Mutating a minibinder against a DinB-like protein

The target is a DinB-like domain-containing protein from Bacillales.

Target sequence: MNKNIGIKDILVRFDEISKHYVRELDKYSLAELCRKPSENEWSLGQMYLHLPHSTLNLQLRLAEQCMALGGGSEEGGGKTEAGHAVFEQGSFPPVRIQVPADLQHTPPQPESKEQLVAKLEEARRRMHEIGASLQNIDPERLQRKATHPAVAFGALNAVEWFTMVEMHYRHHLLQKERLDAFLQTAELLD

Starting minibinder sequence: MKADAILDYDAFFDYPPFDKDDGKYRPIFVSEKKLPNDKIELTFDVVDSDGKLLKTYKILGQIQ

Co-folded model of the target and the binder:
Amino acid sequence: MNKNIGIKDILVRFDEISKHYVRELDKYSLAELCRKPSENEWSLGQMYLHLPHSTLNLQLRLAEQCMALGGGSEEGGGKTEAGHAVFEQGSFPPVRIQVPADLQHTPPQPESKEQLVAKLEEARRRMHEIGASLQNIDPERLQRKATHPAVAFGALNAVEWFTMVEMHYRHHLLQKERLDAFLQTAELLD
Amino acid sequence: MKADAILDYDAFFDYPPFDKDDGKYRPIFVSEKKLPNDKIELTFDVVDSDGKLLKTYKILGQIQ
């Protein structure tokens, strides 16, 4: 496991995986992107929208909160046990959960491949913008932390929220692999 | 009534409701407990927009 990640190294890996997701879209029709394995699982297109949505509205938003003057908190705990494990290992746990129906949030289906590309590229631009800011950050700002109430990892600083973006994209490769297998099997049985 | 969904670990946590009729509830992570046989139990409190506790959920996860 490689824990020696500077901001530039994260951006290189993030660009590579984001471009991988974009290139893979050539494999699917829009109809395939919208096809769900069951009523209780996402389609590939829904997963593809989830990734940049999380980047833009969760991880990078909280990274910016930690970077802002007066933002974040030096008080409040640190990482949870799960948070320590994730950042030590440099990867999300490969865990599937059963989410009760009344707690589910379901991403929209994609409108087009062009929409998916545009969202992924927007997330890439924002990652590079935040990354540049982090390279010049006053080290004292890294004592400022933020939580998100639904995130199991605890209080994280700006670099940790930023670092999570690439780990999150990598994690969903497992889901993509399962969905690819589903689409190939469904095509053969049709 | 919707059926339960089987999602990857993070898919639930960071996507806000798209439907403005959801009452703007927010799940709050409470704890993660490791269980035998490569399972975990996640505990969430669900609150409304005013922070009032509506329900507590315990959700089982399976390590792949």

Every structure and every effect on binding here is computed, not measured.

Is predicted binding impaired by mutating the binder with Asp4Glu and Ala5Leu? Yes, it is impaired. In the starting design, Asp4 hydrogen-bonds to target Gln98, while Ala5, on the first strand, pairs its backbone with target Val99. The variant cannot be placed confidently on the target, so no new contacts explain the loss.

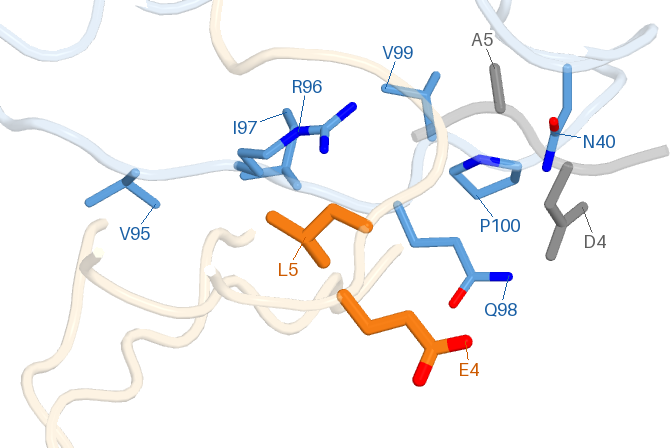
Asp4Glu and Ala5Leu laid onto the earlier pose near target Asn40, Gln98 and Val99, with old side chains gray, new ones orange and target residues blue. Each close-up shows one of several predicted models, with close polar atoms joined by dashes; some don't hold up in repeat predictions, and the text doesn't count them.

Could Tyr57Lys give the binder a tighter hold? No, the predicted hold is far looser. Tyr57, on the fourth strand, rests against target Pro100, Asp102 and Leu103 and hydrogen-bonds to that aspartate. With lysine there is no reliable pose, suggesting that a positive charge alone cannot replace the ring in this design.

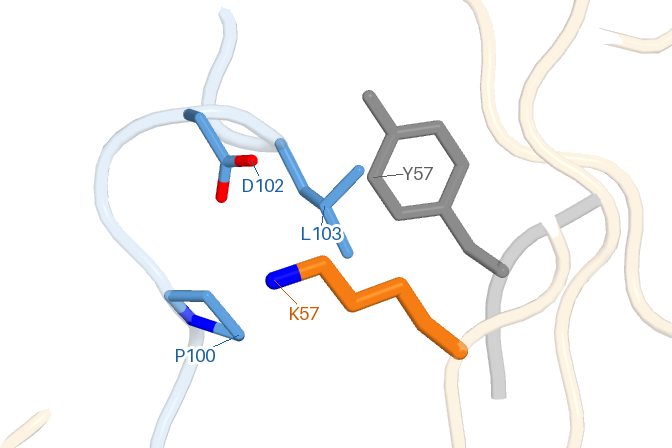
Tyr57Lys beside target Pro100, Asp102 and Leu103.

Is binding enhanced by Ala11Pro with Phe29Pro? No, it is predicted to diminish. Loop residue Ala11 touches target Trp42, and Phe29, on the second strand, shares a backbone hydrogen bond with target Pro149. Proline lacks an amide hydrogen and could disrupt such pairing, but the new pose is uncertain and either mutation may be responsible.

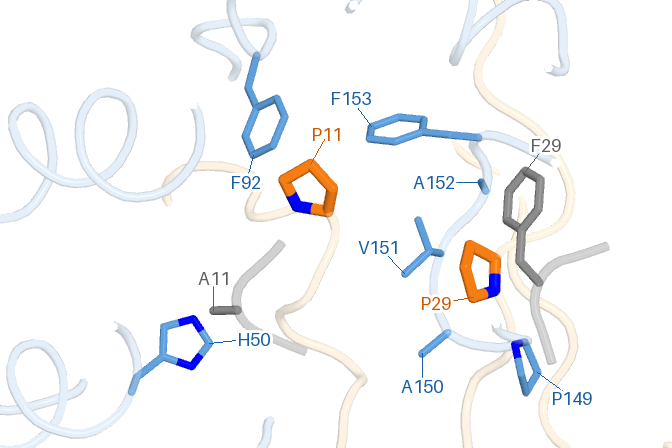
Ala11Pro and Phe29Pro with target His50, Pro149 and Ala152.

What's the binding outcome of Ala3Leu, Tyr9Ala and Tyr57Lys? A large predicted reduction. Originally, the backbone of Ala3 bonds to target Gln104, and loop residue Tyr9 nestles against target Pro93, Val95 and Phe153. The variant has no dependable pose, and since Tyr57Lys is already damaging alone, the cost of the other two is unclear.

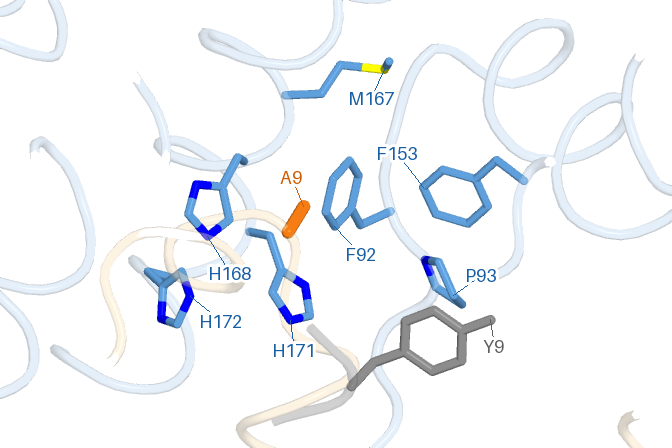
Tyr9Ala laid onto the earlier pose near target Phe92, Pro93 and Phe153.

After Phe44Tyr, does the binder attach better than before? Yes, it is predicted to attach far better. Phe44, on the third strand, sits against target Ala150, whereas tyrosine, with its added hydroxyl, only grazes target Ala150 and Leu103. Elsewhere, binder Asp14 gains a hydrogen bond to target His50, so the benefit may be indirect. This replaces the starting sequence as the best design so far.

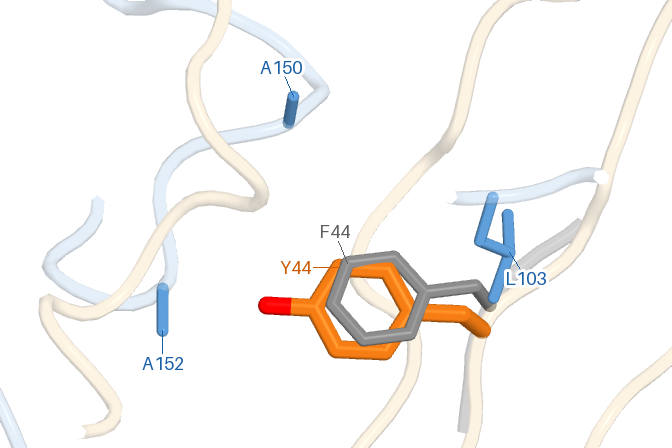
Phe44Tyr beside target Leu103, Ala150 and Ala152.

Is binding impaired by adding Lys2Leu, Pro16Leu and Leu60Trp? Yes, predicted binding is badly impaired. Beforehand, Lys2 touches target Ala101, Pro16 meets target His53 and Asn57, and Leu60 skims the target strand around Ile97. A loosened loop or a bulky tryptophan could be at fault, but there is no trustworthy new pose to say which.

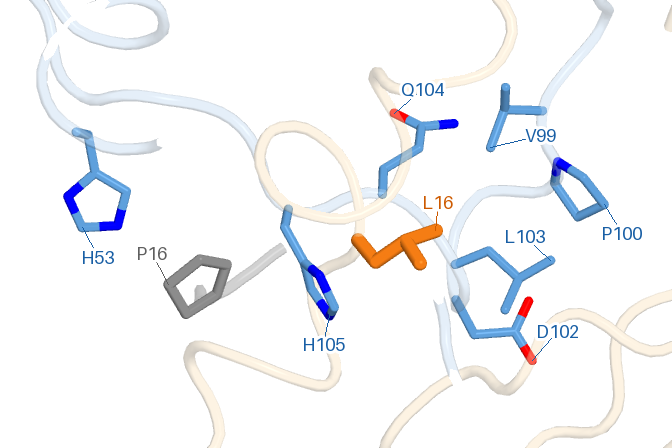
Pro16Leu laid onto the earlier pose near target His53 and His105.

Could Tyr15Phe and Phe29Val tighten the hold? No, the modelled hold is much looser. Tyr15, in a loop against target His105, His148 and Ala150, loses its hydroxyl, and Phe29, which leans on target Ala152, loses its ring. Either loss could matter, as the variant cannot be positioned with confidence.

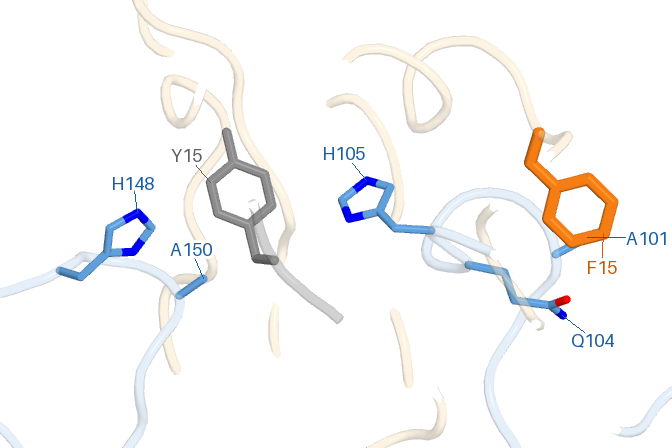
Tyr15Phe laid onto the earlier pose near target His105, His148 and Ala150.

Is binding enhanced by the Tyr57Arg variant? No, it is predicted to fall sharply. Arginine could in principle pair with target Asp102, yet no convincing pose emerges. As with lysine, the binder at this stage seems to depend on the tyrosine's fit against target Pro100 and Leu103.

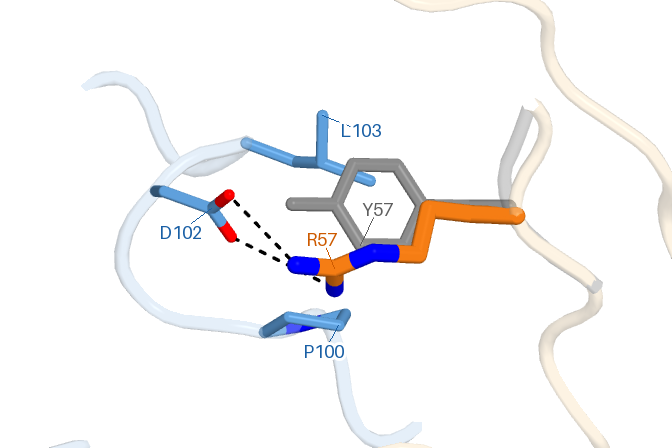
Tyr57Arg beside target Pro100, Asp102 and Leu103.

What's the binding outcome of Phe12Leu with Tyr25Lys? A large predicted improvement. Both sit in binder loops. Where Phe12 only brushes target Ala150, leucine also lightly reaches target Val99 and Leu103. Lys25 turns the tyrosine's faint contact with target Asp102 into a hydrogen bond to that residue's backbone. Binder Asp8 and Phe13 also gain contacts, with target His171 and Ala152 respectively. Shedding two rigid rings may let the loops settle, though neither mutation is isolated. Both join Phe44Tyr in the best design so far.

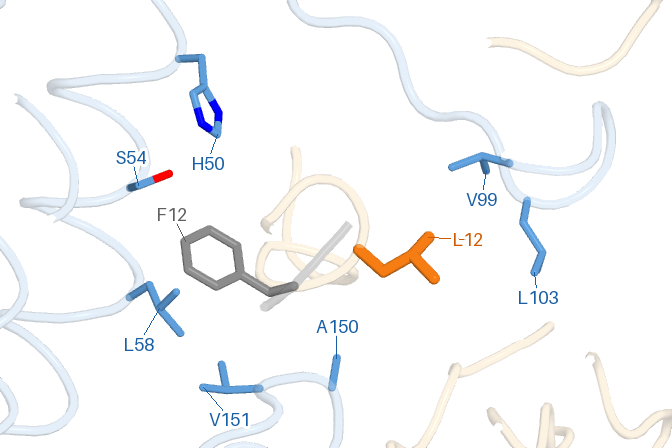
Phe12Leu among target Val99, Leu103 and Ala150.

After Asp14Asn and Asp50Asn, does the binder attach better? No, it is predicted to attach about as before. Asn14 keeps the aspartate's hydrogen bond to target Ser54 and fits more closely against it, while binder position 50 has no lasting target contact either way. Lys25 loses its bond to target Asp102. Neither negative charge seems essential, and the pair is not kept.

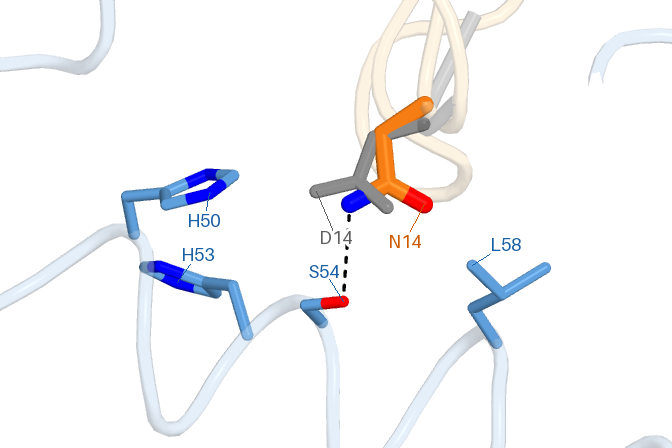
Asp14Asn beside target His50, His53 and Ser54.

Is binding impaired by Asp4Lys and Tyr9Ala? Yes, severely so in the prediction. Lys4 gives up the aspartate's contacts with target Gln98 and Val99. Ala9 loses the tyrosine's hydrophobic seat and its backbone bond to target Val95, and only grazes target Ile97. The binder shifts, and its Ala5 no longer pairs with target Val99, suggesting that one or both original side chains help anchor the first strand.

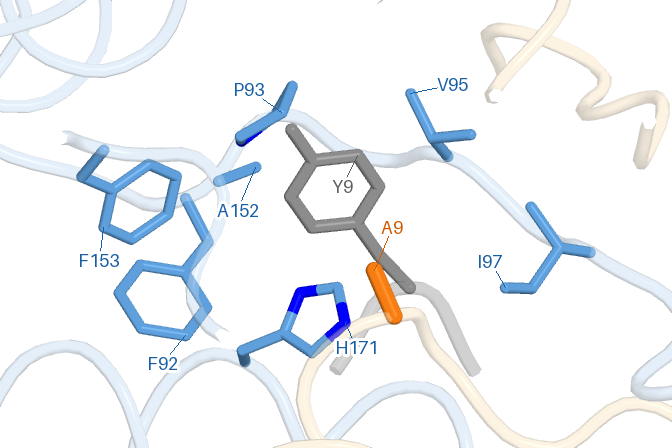
Tyr9Ala with target Pro93, Val95, Ile97 and Phe153.

Could Ala5Phe and Ile59Thr give a tighter hold? No, the computed hold is looser. Phe5 keeps the alanine's contacts and adds target Ala101. On the fourth strand, Thr59 trades packing against target Ile97 and Pro100 for a hydrogen bond to the backbone of target Gln98. Binder Ala3, Asp4 and Tyr44 lose hydrogen bonds, and these losses, with the missing hydrophobic packing, may outweigh the contacts gained.

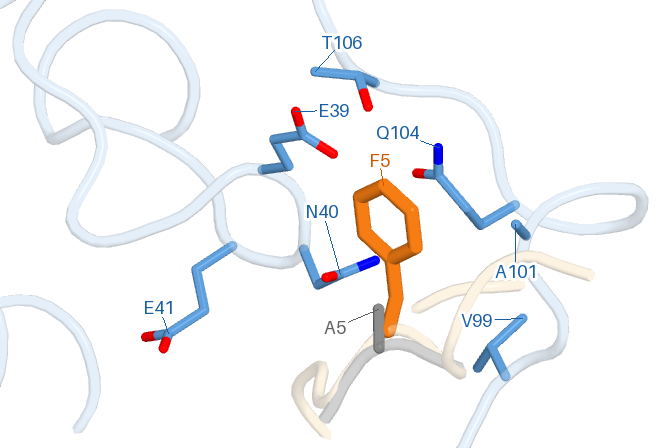
Ala5Phe among target Asn40, Val99, Ala101 and Gln104.

Is binding enhanced by Ile28Thr with Glu32Asp? No, predicted binding is diminished. These second-strand positions keep their partners, with Thr28 against target Pro149 and Asp32 just reaching target Ala82. Elsewhere contacts come and go, and binder Leu42 parts from target Ile97. Polar threonine may suit a proline ring less well, but the contacts give no clear cause.

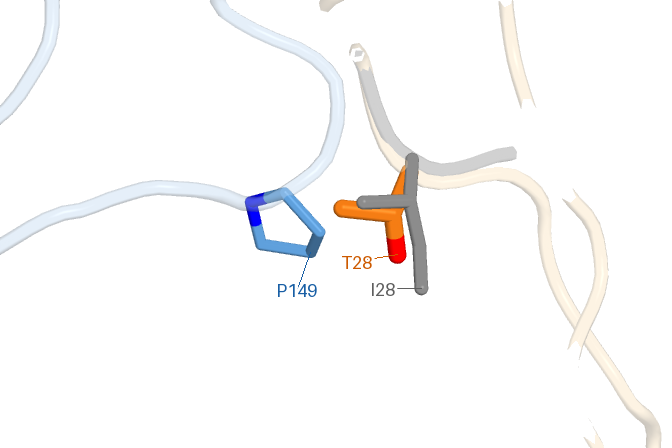
Ile28Thr beside target Pro149.

What's the binding outcome of Asp14Asn, Tyr15Pro and Tyr57Arg? A predicted improvement. Asn14 keeps the bond to target Ser54. Pro15 lies against target His148 and Ala150, while binder Pro16 takes over the tyrosine's contact with target His105. Arg57 stays on target Pro100, leaves target Leu103 and forms a salt bridge with target Asp102.

Tyr57Arg is very harmful alone in an earlier design, so its effect seems to depend on the rest of the binder. Proline may favor a helpful loop shape, but no single mutation can take the credit. All three enter the best design so far.

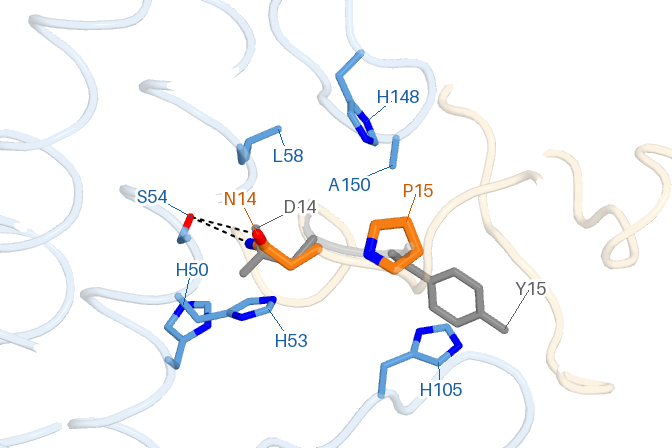
Asp14Asn and Tyr15Pro with target Ser54, His105, His148 and Ala150.

After Asp4Asn and Asp10Leu, does the binder attach better? No, it is expected to attach far less well. Asp4 bonds to target Gln98, and loop residue Asp10 to target His50, His168 and His172. A leucine side chain cannot hydrogen-bond to those histidines, a plausible cause, though the second mutation and the lack of a credible pose leave doubt.

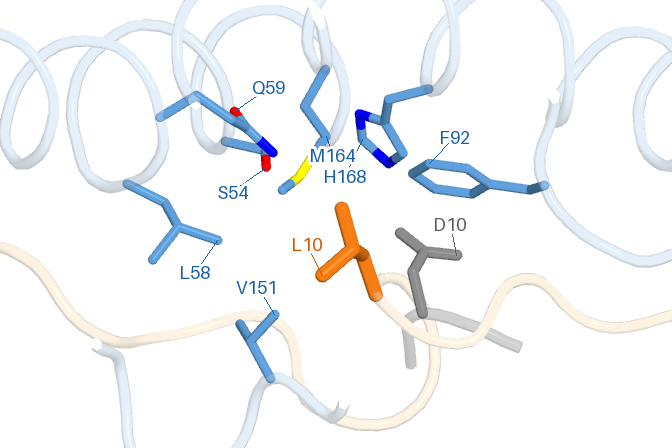
Asp10Leu near target Ser54, Phe92 and His168.

Is binding impaired by Lys2Asn and Tyr44Leu? Yes, modelled binding is greatly impaired. The shorter Asn2 loses the lysine's hydrogen bond to target Gln104 and only skims target Ala101. Leu44 swaps a faint contact with target Ala150 for one with target Leu103. Among other rearrangements, binder Asn14 loses its bond to target Ser54, so some of the damage may be indirect.

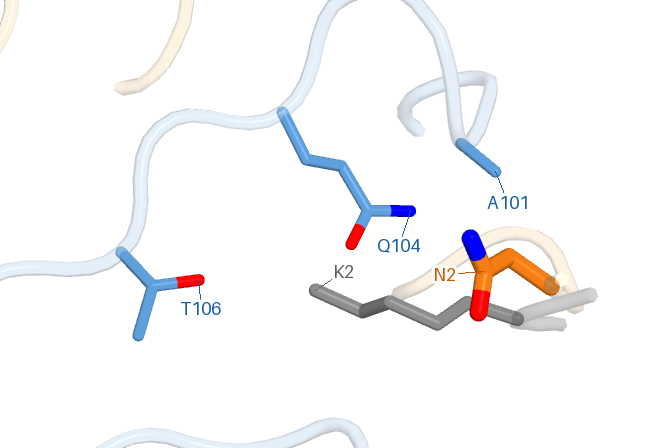
Lys2Asn beside target Ala101, Gln104 and Thr106.

Could Ala11Glu give the binder a tighter hold? No, the predicted hold is far looser. Ala11 lightly touches target Ile97 and Val99. Glutamate reaches target Trp42 and bonds to the backbone of target His105, but binder Ile59 loses contact with target Ile97. Placing a charge in these hydrophobic surroundings probably costs more than the new bond returns.

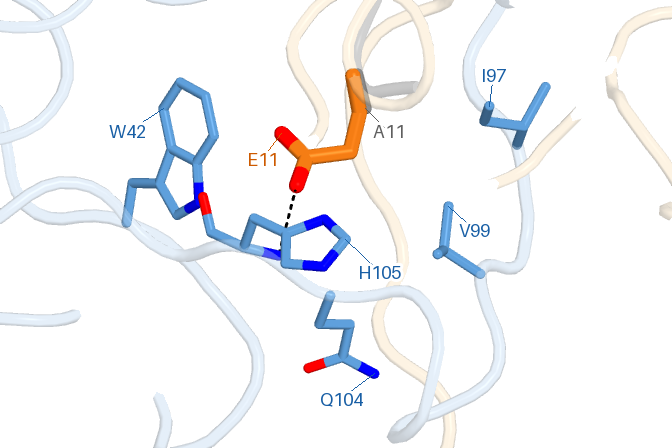
Ala11Glu among target Trp42, Ile97, Val99 and His105.

The best design overall carries Phe12Leu, Asp14Asn, Tyr15Pro, Tyr25Lys, Phe44Tyr and Tyr57Arg. It is predicted to bind far better than the start, with a confidently modelled interface.

Final sequence: MKADAILDYDALFNPPPFDKDDGKKRPIFVSEKKLPNDKIELTYDVVDSDGKLLKTRKILGQIQ

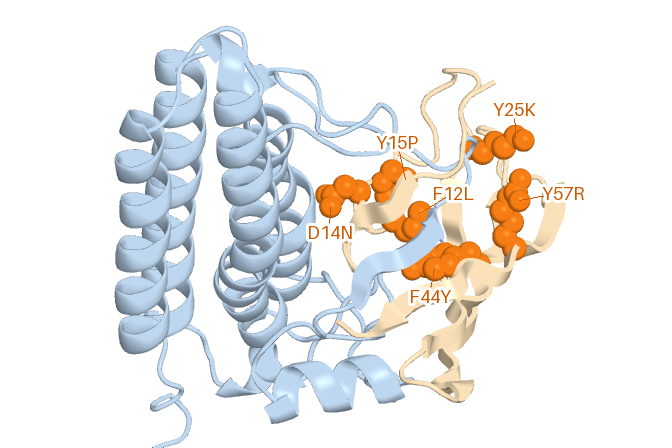
The final complex, with the target pale blue, the binder pale orange and the mutated side chains as orange spheres.

The predictions favor a binder that pairs backbones with the target's Pro94 to Val99 stretch, using positions 5, 7, 9, 60, 62 and 64, and with target Pro149, using Phe29. They favor hydrophobic side chains around that framework, including Tyr9, Ile28 and Ile59, and keeping Asp10 at the target's histidine cluster. Near the N-terminus, Lys2 and Asp4 supply hydrogen bonds to target glutamines.

Tyrosine at binder position 44 is the only gain traced to a single mutation. Leu12 with Lys25, and Asn14 with Pro15 and Arg57, are favored as groups, and both positive side chains end up in salt bridges with target Asp102. The predictions argue against glutamate in place of the small Ala11, and against swapping Tyr57 for a positive charge without supporting mutations. Less certainly, since they come in combination, they also discourage stripping the rings from positions 9, 29 and 44, or making Ile28 and Ile59 polar.